The target is the RCK C-terminal domain-containing protein from Actinomycetes, possibly just one domain of it.

Target sequence: MPVTGSSPYAGRRLGDTRARTLTGASIVAVVRGDSVVASPRPDETLRAGDVLVVIGTHEGIAGVQSIITG

Starting minibinder: SNPVEKKFRALVDEAVEETGLKVSKKQVEKAMDRIKNSYIYLKIALMLKNGGEAALKIFEDKQARKEIKKWIKQVLKELQ

A model of the two together, with the target as the first chain:
Amino acid sequence: MPVTGSSPYAGRRLGDTRARTLTGASIVAVVRGDSVVASPRPDETLRAGDVLVVIGTHEGIAGVQSIITG
Amino acid sequence: SNPVEKKFRALVDEAVEETGLKVSKKQVEKAMDRIKNSYIYLKIALMLKNGGEAALKIFEDKQARKEIKKWIKQVLKELQ
Repeated sequence: MPVTGSSPYAGRRLGDTRARTLTGASIVAVVRGDSVVASPRPDETLRAGDVLVVIGTHEGIAGVQSIITG
Repeated sequence: SNPVEKKFRALVDEAVEETGLKVSKKQVEKAMDRIKNSYIYLKIALMLKNGGEAALKIFEDKQARKEIKKWIKQVLKELQ
């Protein structure tokens, strides 16, 4: 699930998304180029080009996609 | 033979042991079939196919494994 440069959350903290609270889905990793931030903390700064690895129900994952795209 | 399949099979084995569920070999394969069709499995497999081997590091993290196993335990219970 890519974080694009047009995302309202590019440059903001993962916790600012409220993704788990709003959707029930979990972001289990942030893939950043050839590195991975596994189990990112709420204060992890999201960046354009990040790929979020999400687990949850189909509806929960779709909810995260909606949040990240704004 | 598939590295993503191997990682998820290991987590299924851990989940079975942690729950104490008595699952048959057939039920394990049904769980793996459901996992192989899931968003997270397909996303990780696609990332690896595109040269993103860093995605396998997800399976090295204790908390990430815990979250994935929580989901696997739910899959196993639904197949009971």

All structures and binding changes described here were predicted by computer, and none was measured experimentally.

## Variant 1: A54D

A54D ranked lower than the starting design, which remained the running best. Binder Ala54 had rested against target Asp34 and Ser35, whereas the aspartate lay against Val36. Binder Ile58 also traded target Val53 for Val36, and binder Asp61 lost its hydrogen bond to target Ser39. A negative charge so near the target's Asp34 may have unsettled the fit.

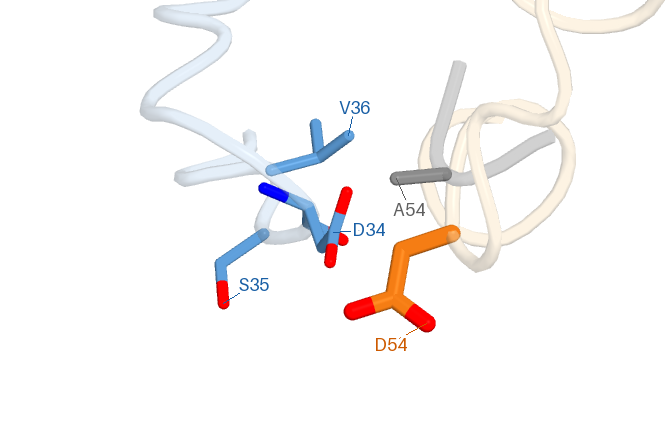
A54D beside target Asp34, Ser35 and Val36, with the old side chain in gray, the new one in orange and target residues in blue. In every panel, a dashed line is a polar contact in that particular model; some don't hold up in repeat predictions, and the text doesn't count them.

## Variant 2: P3L, A55V, E67D

Together, P3L, A55V and E67D were predicted to be advantageous and became the running best. The shorter Asp67 kept the salt bridge to target Arg20, but gave up contact with Val28 and touched Ser26 without the earlier hydrogen bond. Binder Val55 grazed target Val31 and Val53 as well as Val36, while position 3 stayed off the interface. Binder Met47 gained target Val53, and binder Ala54 gained Val36. Fuller coverage of these valines may have helped, though no single mutation could be credited.

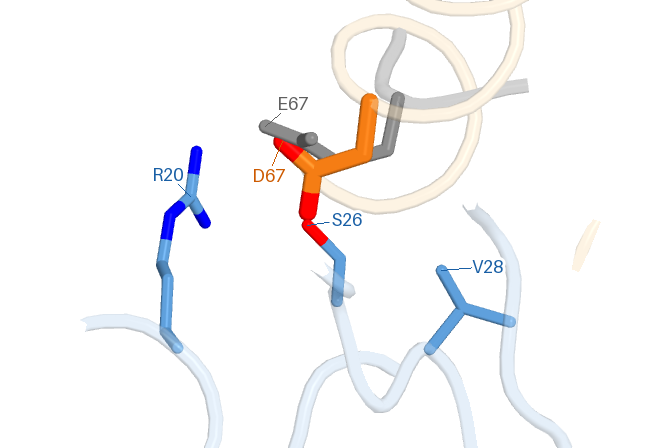
E67D with target Arg20, Ser26 and Val28.

## Variant 3: Y39F

Y39F gave a poorer predicted binder and was dropped. Both rings lay against target Ile61, but only the tyrosine hydrogen-bonded to the backbone of target Met1. Since phenylalanine lacks just the hydroxyl, that bond probably mattered.

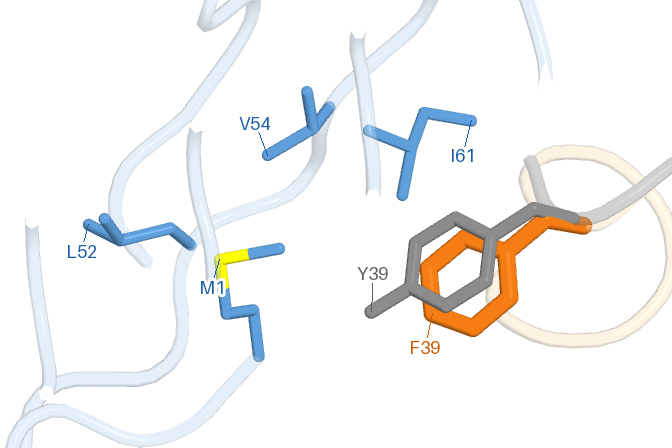
Y39F near target Met1, Leu52, Val54 and Ile61.

## Variant 4: K57E, I58L, A64Q

The combination of K57E, I58L and A64Q ranked far lower, with no reliable binding arrangement. In the running best, binder Lys57 only brushed target Ala38, Ile58 covered target Val28, Ala29 and Val53, and the backbone of Ala64 hydrogen-bonded to target Ser39. Glutamine may have been too large for that close approach, but the other mutations could also have contributed.

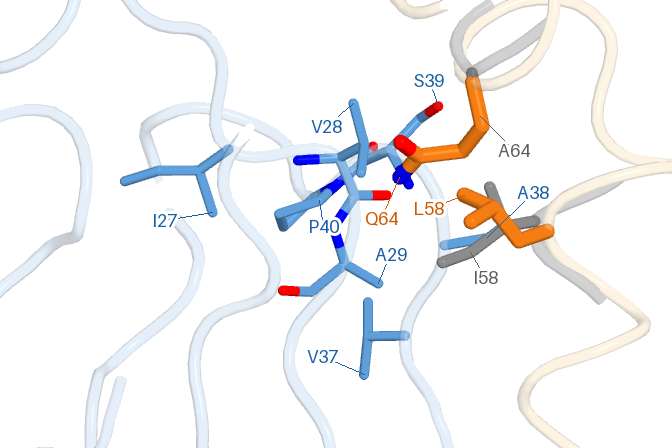
I58L and A64Q laid onto the earlier pose, near target Val28, Ala29, Ala38 and Ser39.

## Variant 5: M47V, I58Y, D67Y

M47V, I58Y and D67Y were predicted to be highly damaging as a set, and the model could not place the binder with confidence. Valine had less reach than binder Met47, which had touched target Val31, Val51 and Val53. Tyrosine added bulk at position 58, and at 67 it removed the charge that had paired with target Arg20. Any of these could have hurt.

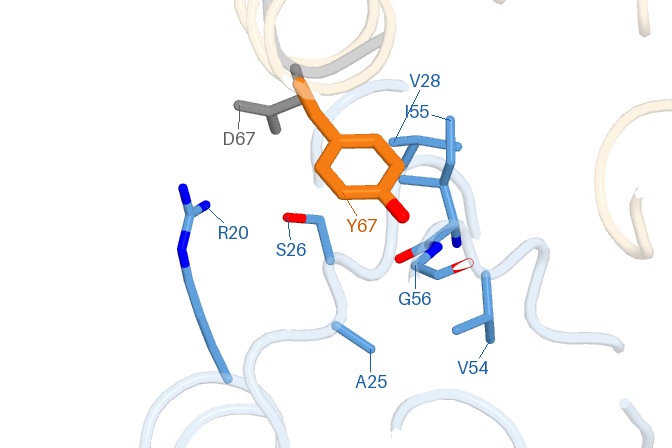
D67Y overlaid on the earlier pose, with target Arg20, Ser26 and Val28.

## Variant 6: Q63H

Q63H was predicted to be tolerated, ranking about level with the running best without replacing it. Binder Gln63 had leaned on target Ser39, which the histidine hardly reached. This side-chain contact seemed to contribute little.

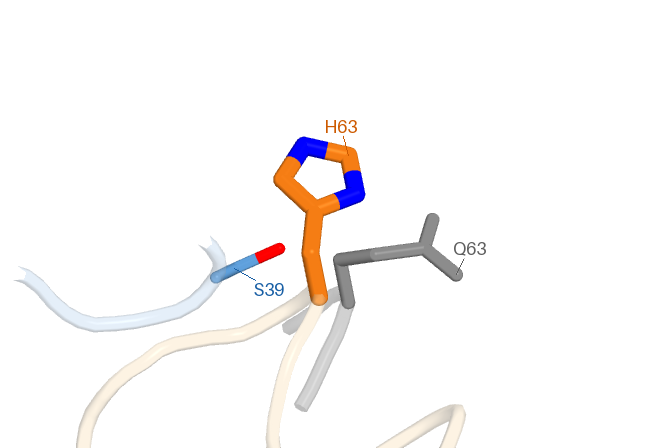
Q63H next to target Ser39.

## Variant 7: Y39E, I40V, A54R

With Y39E, I40V and A54R, the binder was predicted to bind worse. Glu39 lost the hydrogen bond to target Met1 and most of the contact with Ile61. The smaller Val40 held target Ile55 but no longer reached Val53. Arg54 merely skimmed target Asp34, Ser35 and Val36, forming no salt bridge despite the nearby acid. Contacts thinned at every mutated site, so the loss could have been shared.

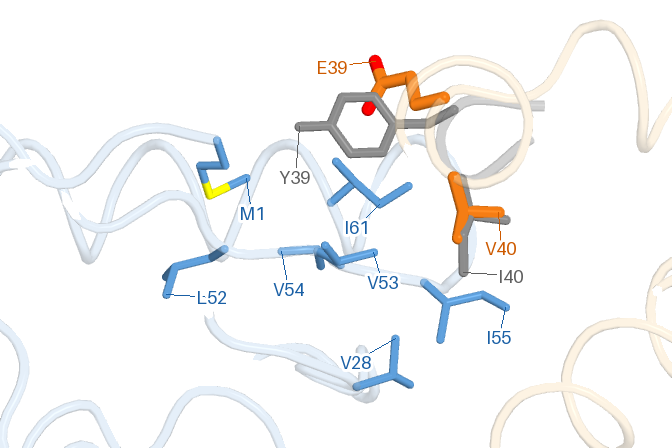
I40V and Y39E near target Met1, Val53, Ile55 and Ile61.

## Variant 8: Y39V, I40E, D61E

The variant carrying Y39V, I40E and D61E was a much poorer predicted binder, without a dependable pose. Valine could not supply the hydroxyl of binder Tyr39, and D61E lengthened a side chain that had hydrogen-bonded to target Ser39. I40E introduced a charge where isoleucine had covered target Val53 and Ile55. Burying an unpaired carboxylate is usually costly, making this a plausible but unproven cause.

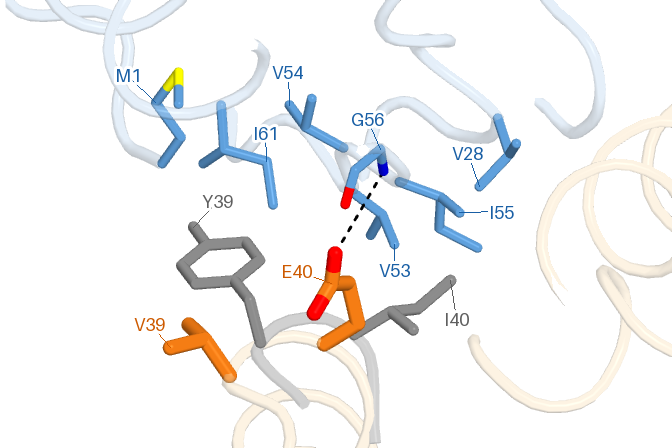
I40E and Y39V with target Met1, Val53, Ile55 and Ile61.

## Variant 9: Y39M, I58T, Q63Y

Y39M, I58T and Q63Y together ranked far lower, and the binder's position became uncertain. Methionine could not reproduce the tyrosine's hydrogen bond, while threonine offered target Val28, Ala29 and Val53 a smaller, more polar partner. These looked likelier causes than the change at binder position 63, which had accepted histidine, although tyrosine there was never tested alone.

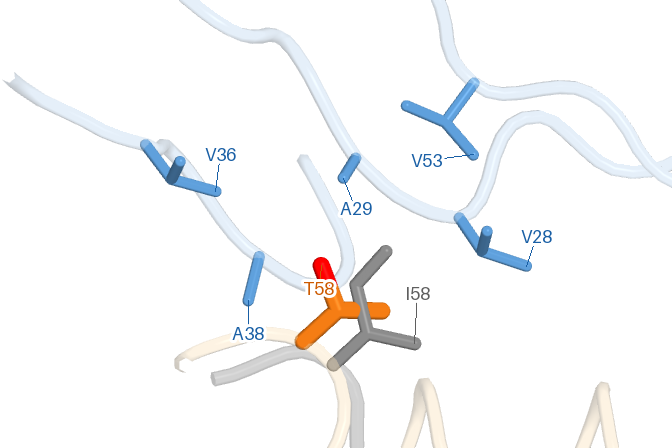
I58T facing target Val28, Ala29 and Val53.

## Variant 10: I40Q, K43P, D61N

Predicted binding was far worse after I40Q, K43P and D61N. The binder shifted, leaving neither Gln40 nor Pro43 in steady contact. Asn61 still touched target Ala38 but lacked the hydrogen bond to Ser39. Binder Tyr39 also lost its bond to target Met1, and binder Met47 left target Val53. A polar residue facing the hydrophobic strand and a proline within the binder's third helix could each have disturbed the interface.

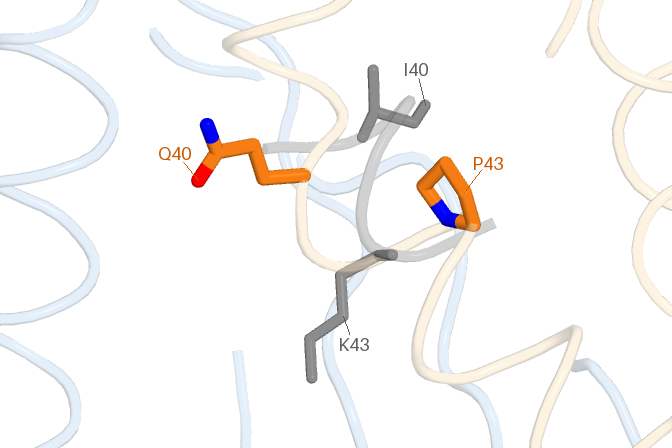
I40Q and K43P, with the old binder laid onto the new pose and no target residue close enough to draw.

## Variant 11: Y39L, I40Y, M47F

A large drop in rank followed Y39L, I40Y and M47F. Binder Leu39 lost target Met1 and Ile61 and only grazed His58. Tyr40 retained target Ile55, and Phe47 retained target Val31 and Val51, but both lost Val53. Larger rings thus gave less coverage, perhaps because their shapes fitted poorly at these positions.

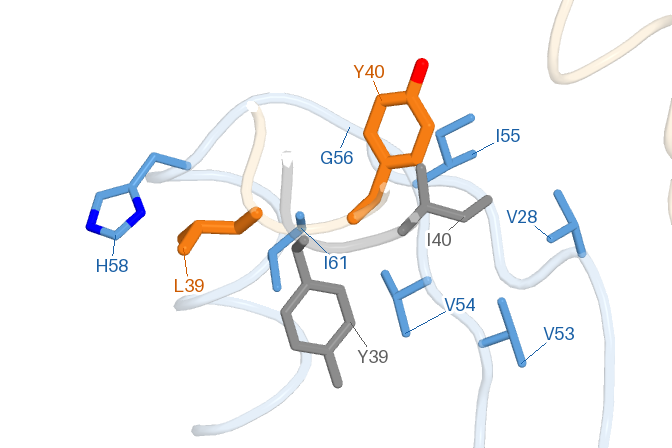
I40Y and Y39L near target Val53, Ile55, His58 and Ile61.

## Variant 12: I58S, K70D, W71F

I58S, K70D and W71F were jointly predicted to be very damaging, and no trustworthy complex emerged. K70D might have relieved repulsion between binder Lys70 and target Arg20. However, serine removed most of the hydrophobic side chain at 58, and phenylalanine shrank the ring that had rested on target Gly56. Any benefit from reversing the charge was hidden.

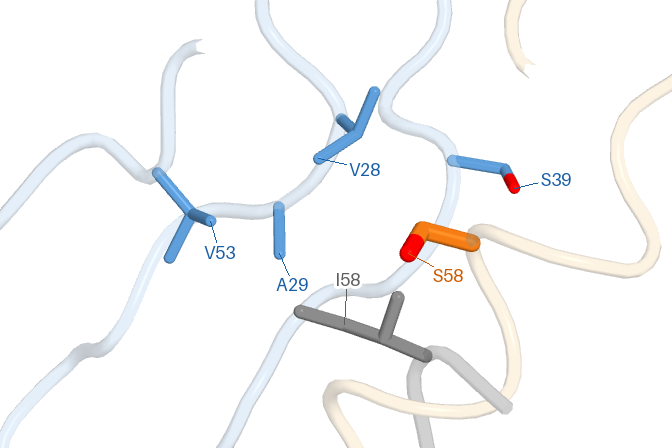
I58S with target Val28, Ala29 and Val53.

## Variant 13: I40M, V55A, D67E

I40M, combined with the reversions V55A and D67E, ranked lower. Binder Met40 kept target Ile55 but lost Val53, and Ala55 brushed only target Val36. Glu67 kept the salt bridge to target Arg20 and regained the hydrogen bond to Ser26. That bond apparently did not make up for the reduced hydrophobic contact.

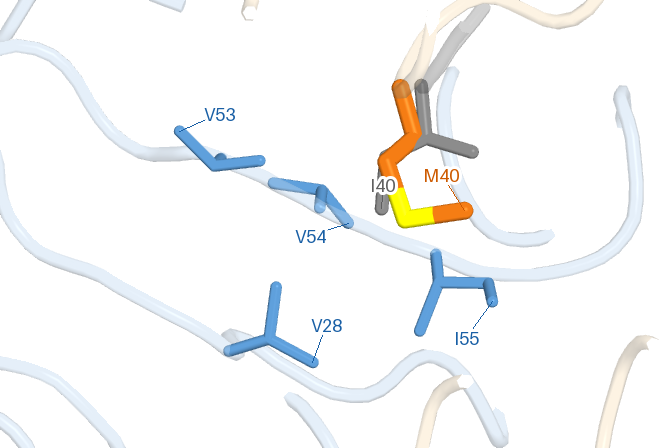
I40M beside target Val53 and Ile55.

## Variant 14: I58M

I58M left predicted binding essentially unchanged and was not carried forward. Methionine kept target Ala29 and Val53 while releasing Val28. Binder Val55 and Lys57 gained contact with target Val31 and Val36, respectively, and binder Ala54 moved from Val36 to Asp34. Meanwhile, the hydrogen bond to target Met1 and the salt bridge to Arg20 disappeared. The gains and losses may have balanced, with a flexible hydrophobic chain serving adequately at 58.

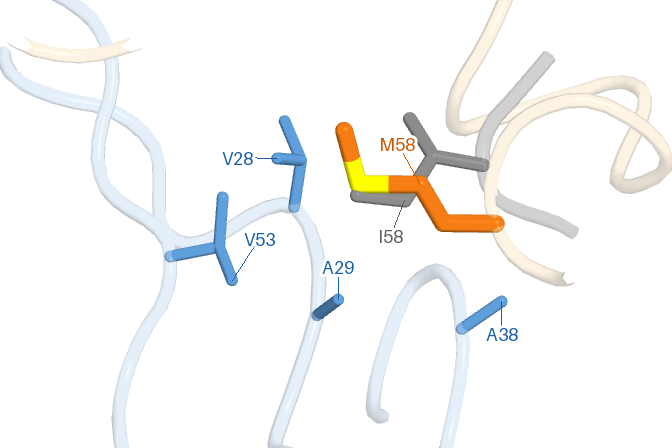
I58M against target Val28, Ala29 and Val53.

## Variant 15: K43Y

K43Y was predicted to bind better and became the running best. Binder Lys43 had scarcely touched target Met1, whereas the tyrosine lay across Val31, Val51 and Val53, taking over Val31 and Val53 from binder Met47. Binder Tyr39 left target Ile61, settled against Val53 and Val54, and added a hydrogen bond to the backbone of Leu52. An aromatic ring probably suited this valine-rich face better than a charged chain, and it seemed to help seat Tyr39 too.

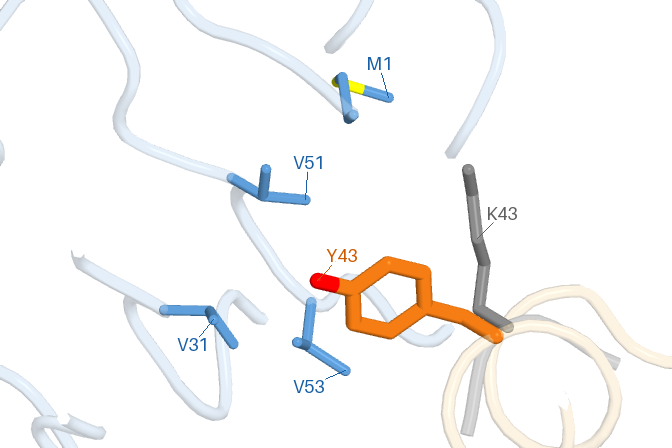
K43Y with target Met1, Val31, Val51 and Val53.

## Variant 16: A64L

A64L alone ranked far below the new running best and left no credible pose. The backbone of binder Ala64 had hydrogen-bonded to target Ser39. Leucine has the same backbone groups, so its bulk probably prevented the close approach, consistent with the earlier variant containing A64Q.

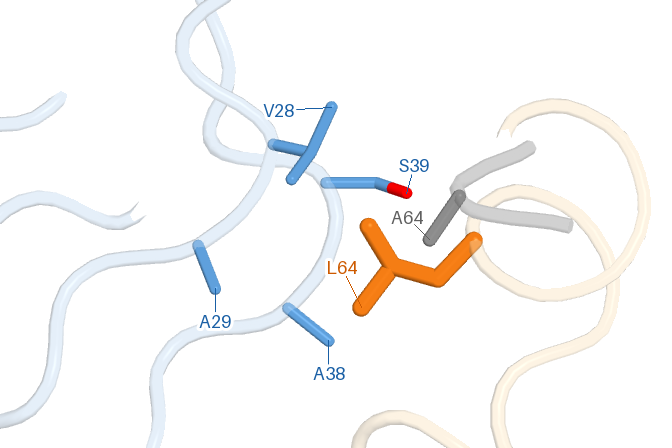
A64L near target Val28, Ala29, Ala38 and Ser39.

## Variant 17: G52H, E53I, A54D

G52H, E53I and A54D made a poorer predicted binder. Binder His52 brushed target Gly33 and Asp34, position 53 remained out of contact, and Asp54 kept target Val36 but lost Ser35. Binder Tyr39 also lost target Val53. Binder Asp67 gained target Ser26 and binder Lys70 moved away from Arg20, apparently without compensating. A54D had already ranked lower alone, making it the leading suspect.

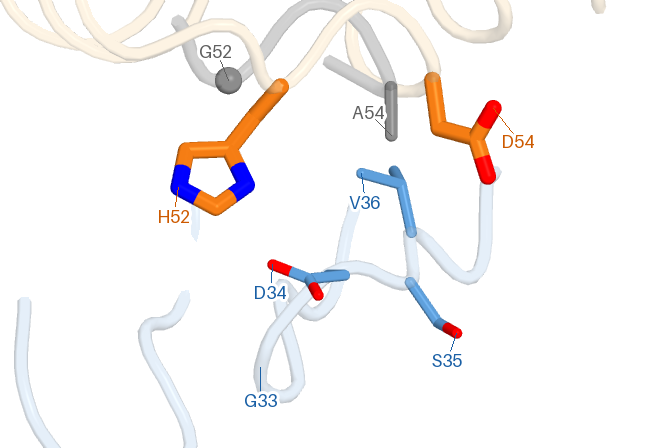
A54D and G52H beside target Gly33, Asp34, Ser35 and Val36.

## Variant 18: Y39Q

Y39Q was predicted to be damaging and was discarded. Binder Tyr39 had hydrogen-bonded to the backbone of target Met1 and Leu52 while lying against Met1, Val53 and Val54. Glutamine kept none of these bonds and only skimmed Met1, Val54 and Ile61. Polarity alone seemed insufficient without the ring's reach and surface.

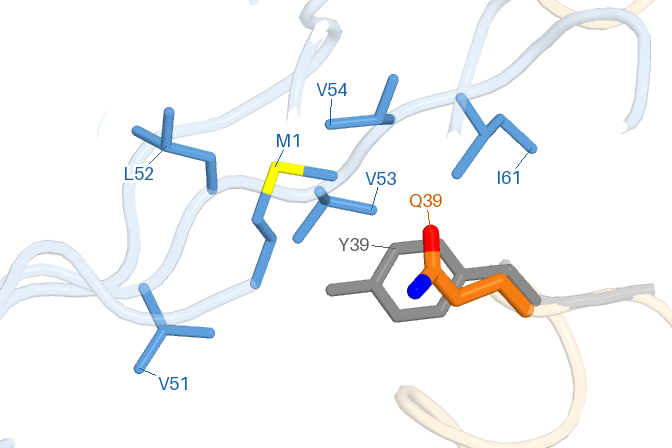
Y39Q with target Met1, Leu52, Val53, Val54 and Ile61.

## What the target wants from a binder

The best design was variant 15, carrying P3L, K43Y, A55V and E67D. It ranked far higher than the start and had a confidently predicted interface.

Final sequence: SNLVEKKFRALVDEAVEETGLKVSKKQVEKAMDRIKNSYIYLYIALMLKNGGEAVLKIFEDKQARKDIKKWIKQVLKELQ

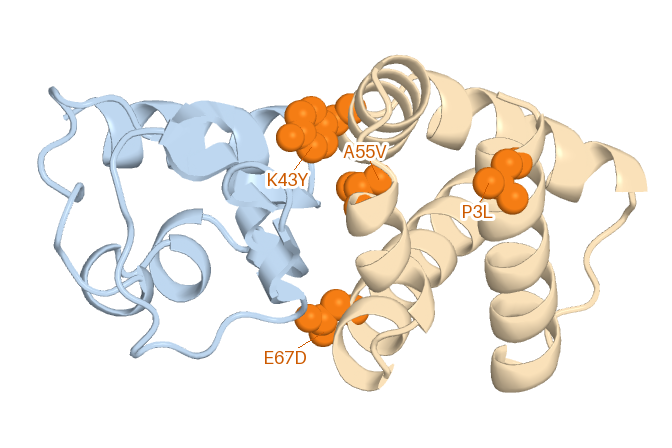
The final complex, with the target in pale blue, the binder in pale orange and side chains that differ from the start as orange spheres.

The predictions favored hydrophobic coverage of the target's strands around Val53. At binder position 43, tyrosine covered target Val31, Val51 and Val53. At 39, tyrosine combined ring packing with hydrogen bonds to the target backbone, and no replacement matched it. Binder Ile40 spanned target Val53 and Ile55, and every substitute ranked lower, though always alongside other mutations. Position 58 accepted isoleucine or methionine against target Ala29 and Val53, while binder Trp71 covered target Ile55 and Gly56.

Around this core, the predictions favored alanine at binder positions 54 and 64. Binder Asp61 hydrogen-bonded to target Ser39 but was never changed alone, and position 63 tolerated histidine. The salt bridge to target Arg20 was not a steady feature of the final interface, where binder Lys70 still lay near that like charge.

The clearest things to avoid, according to the predictions, were bulk at 64, aspartate at 54 and loss of the tyrosine at 39. Polar residues at 40 or 58 and proline at 43 also looked unfavorable, although that evidence came only from combined mutations.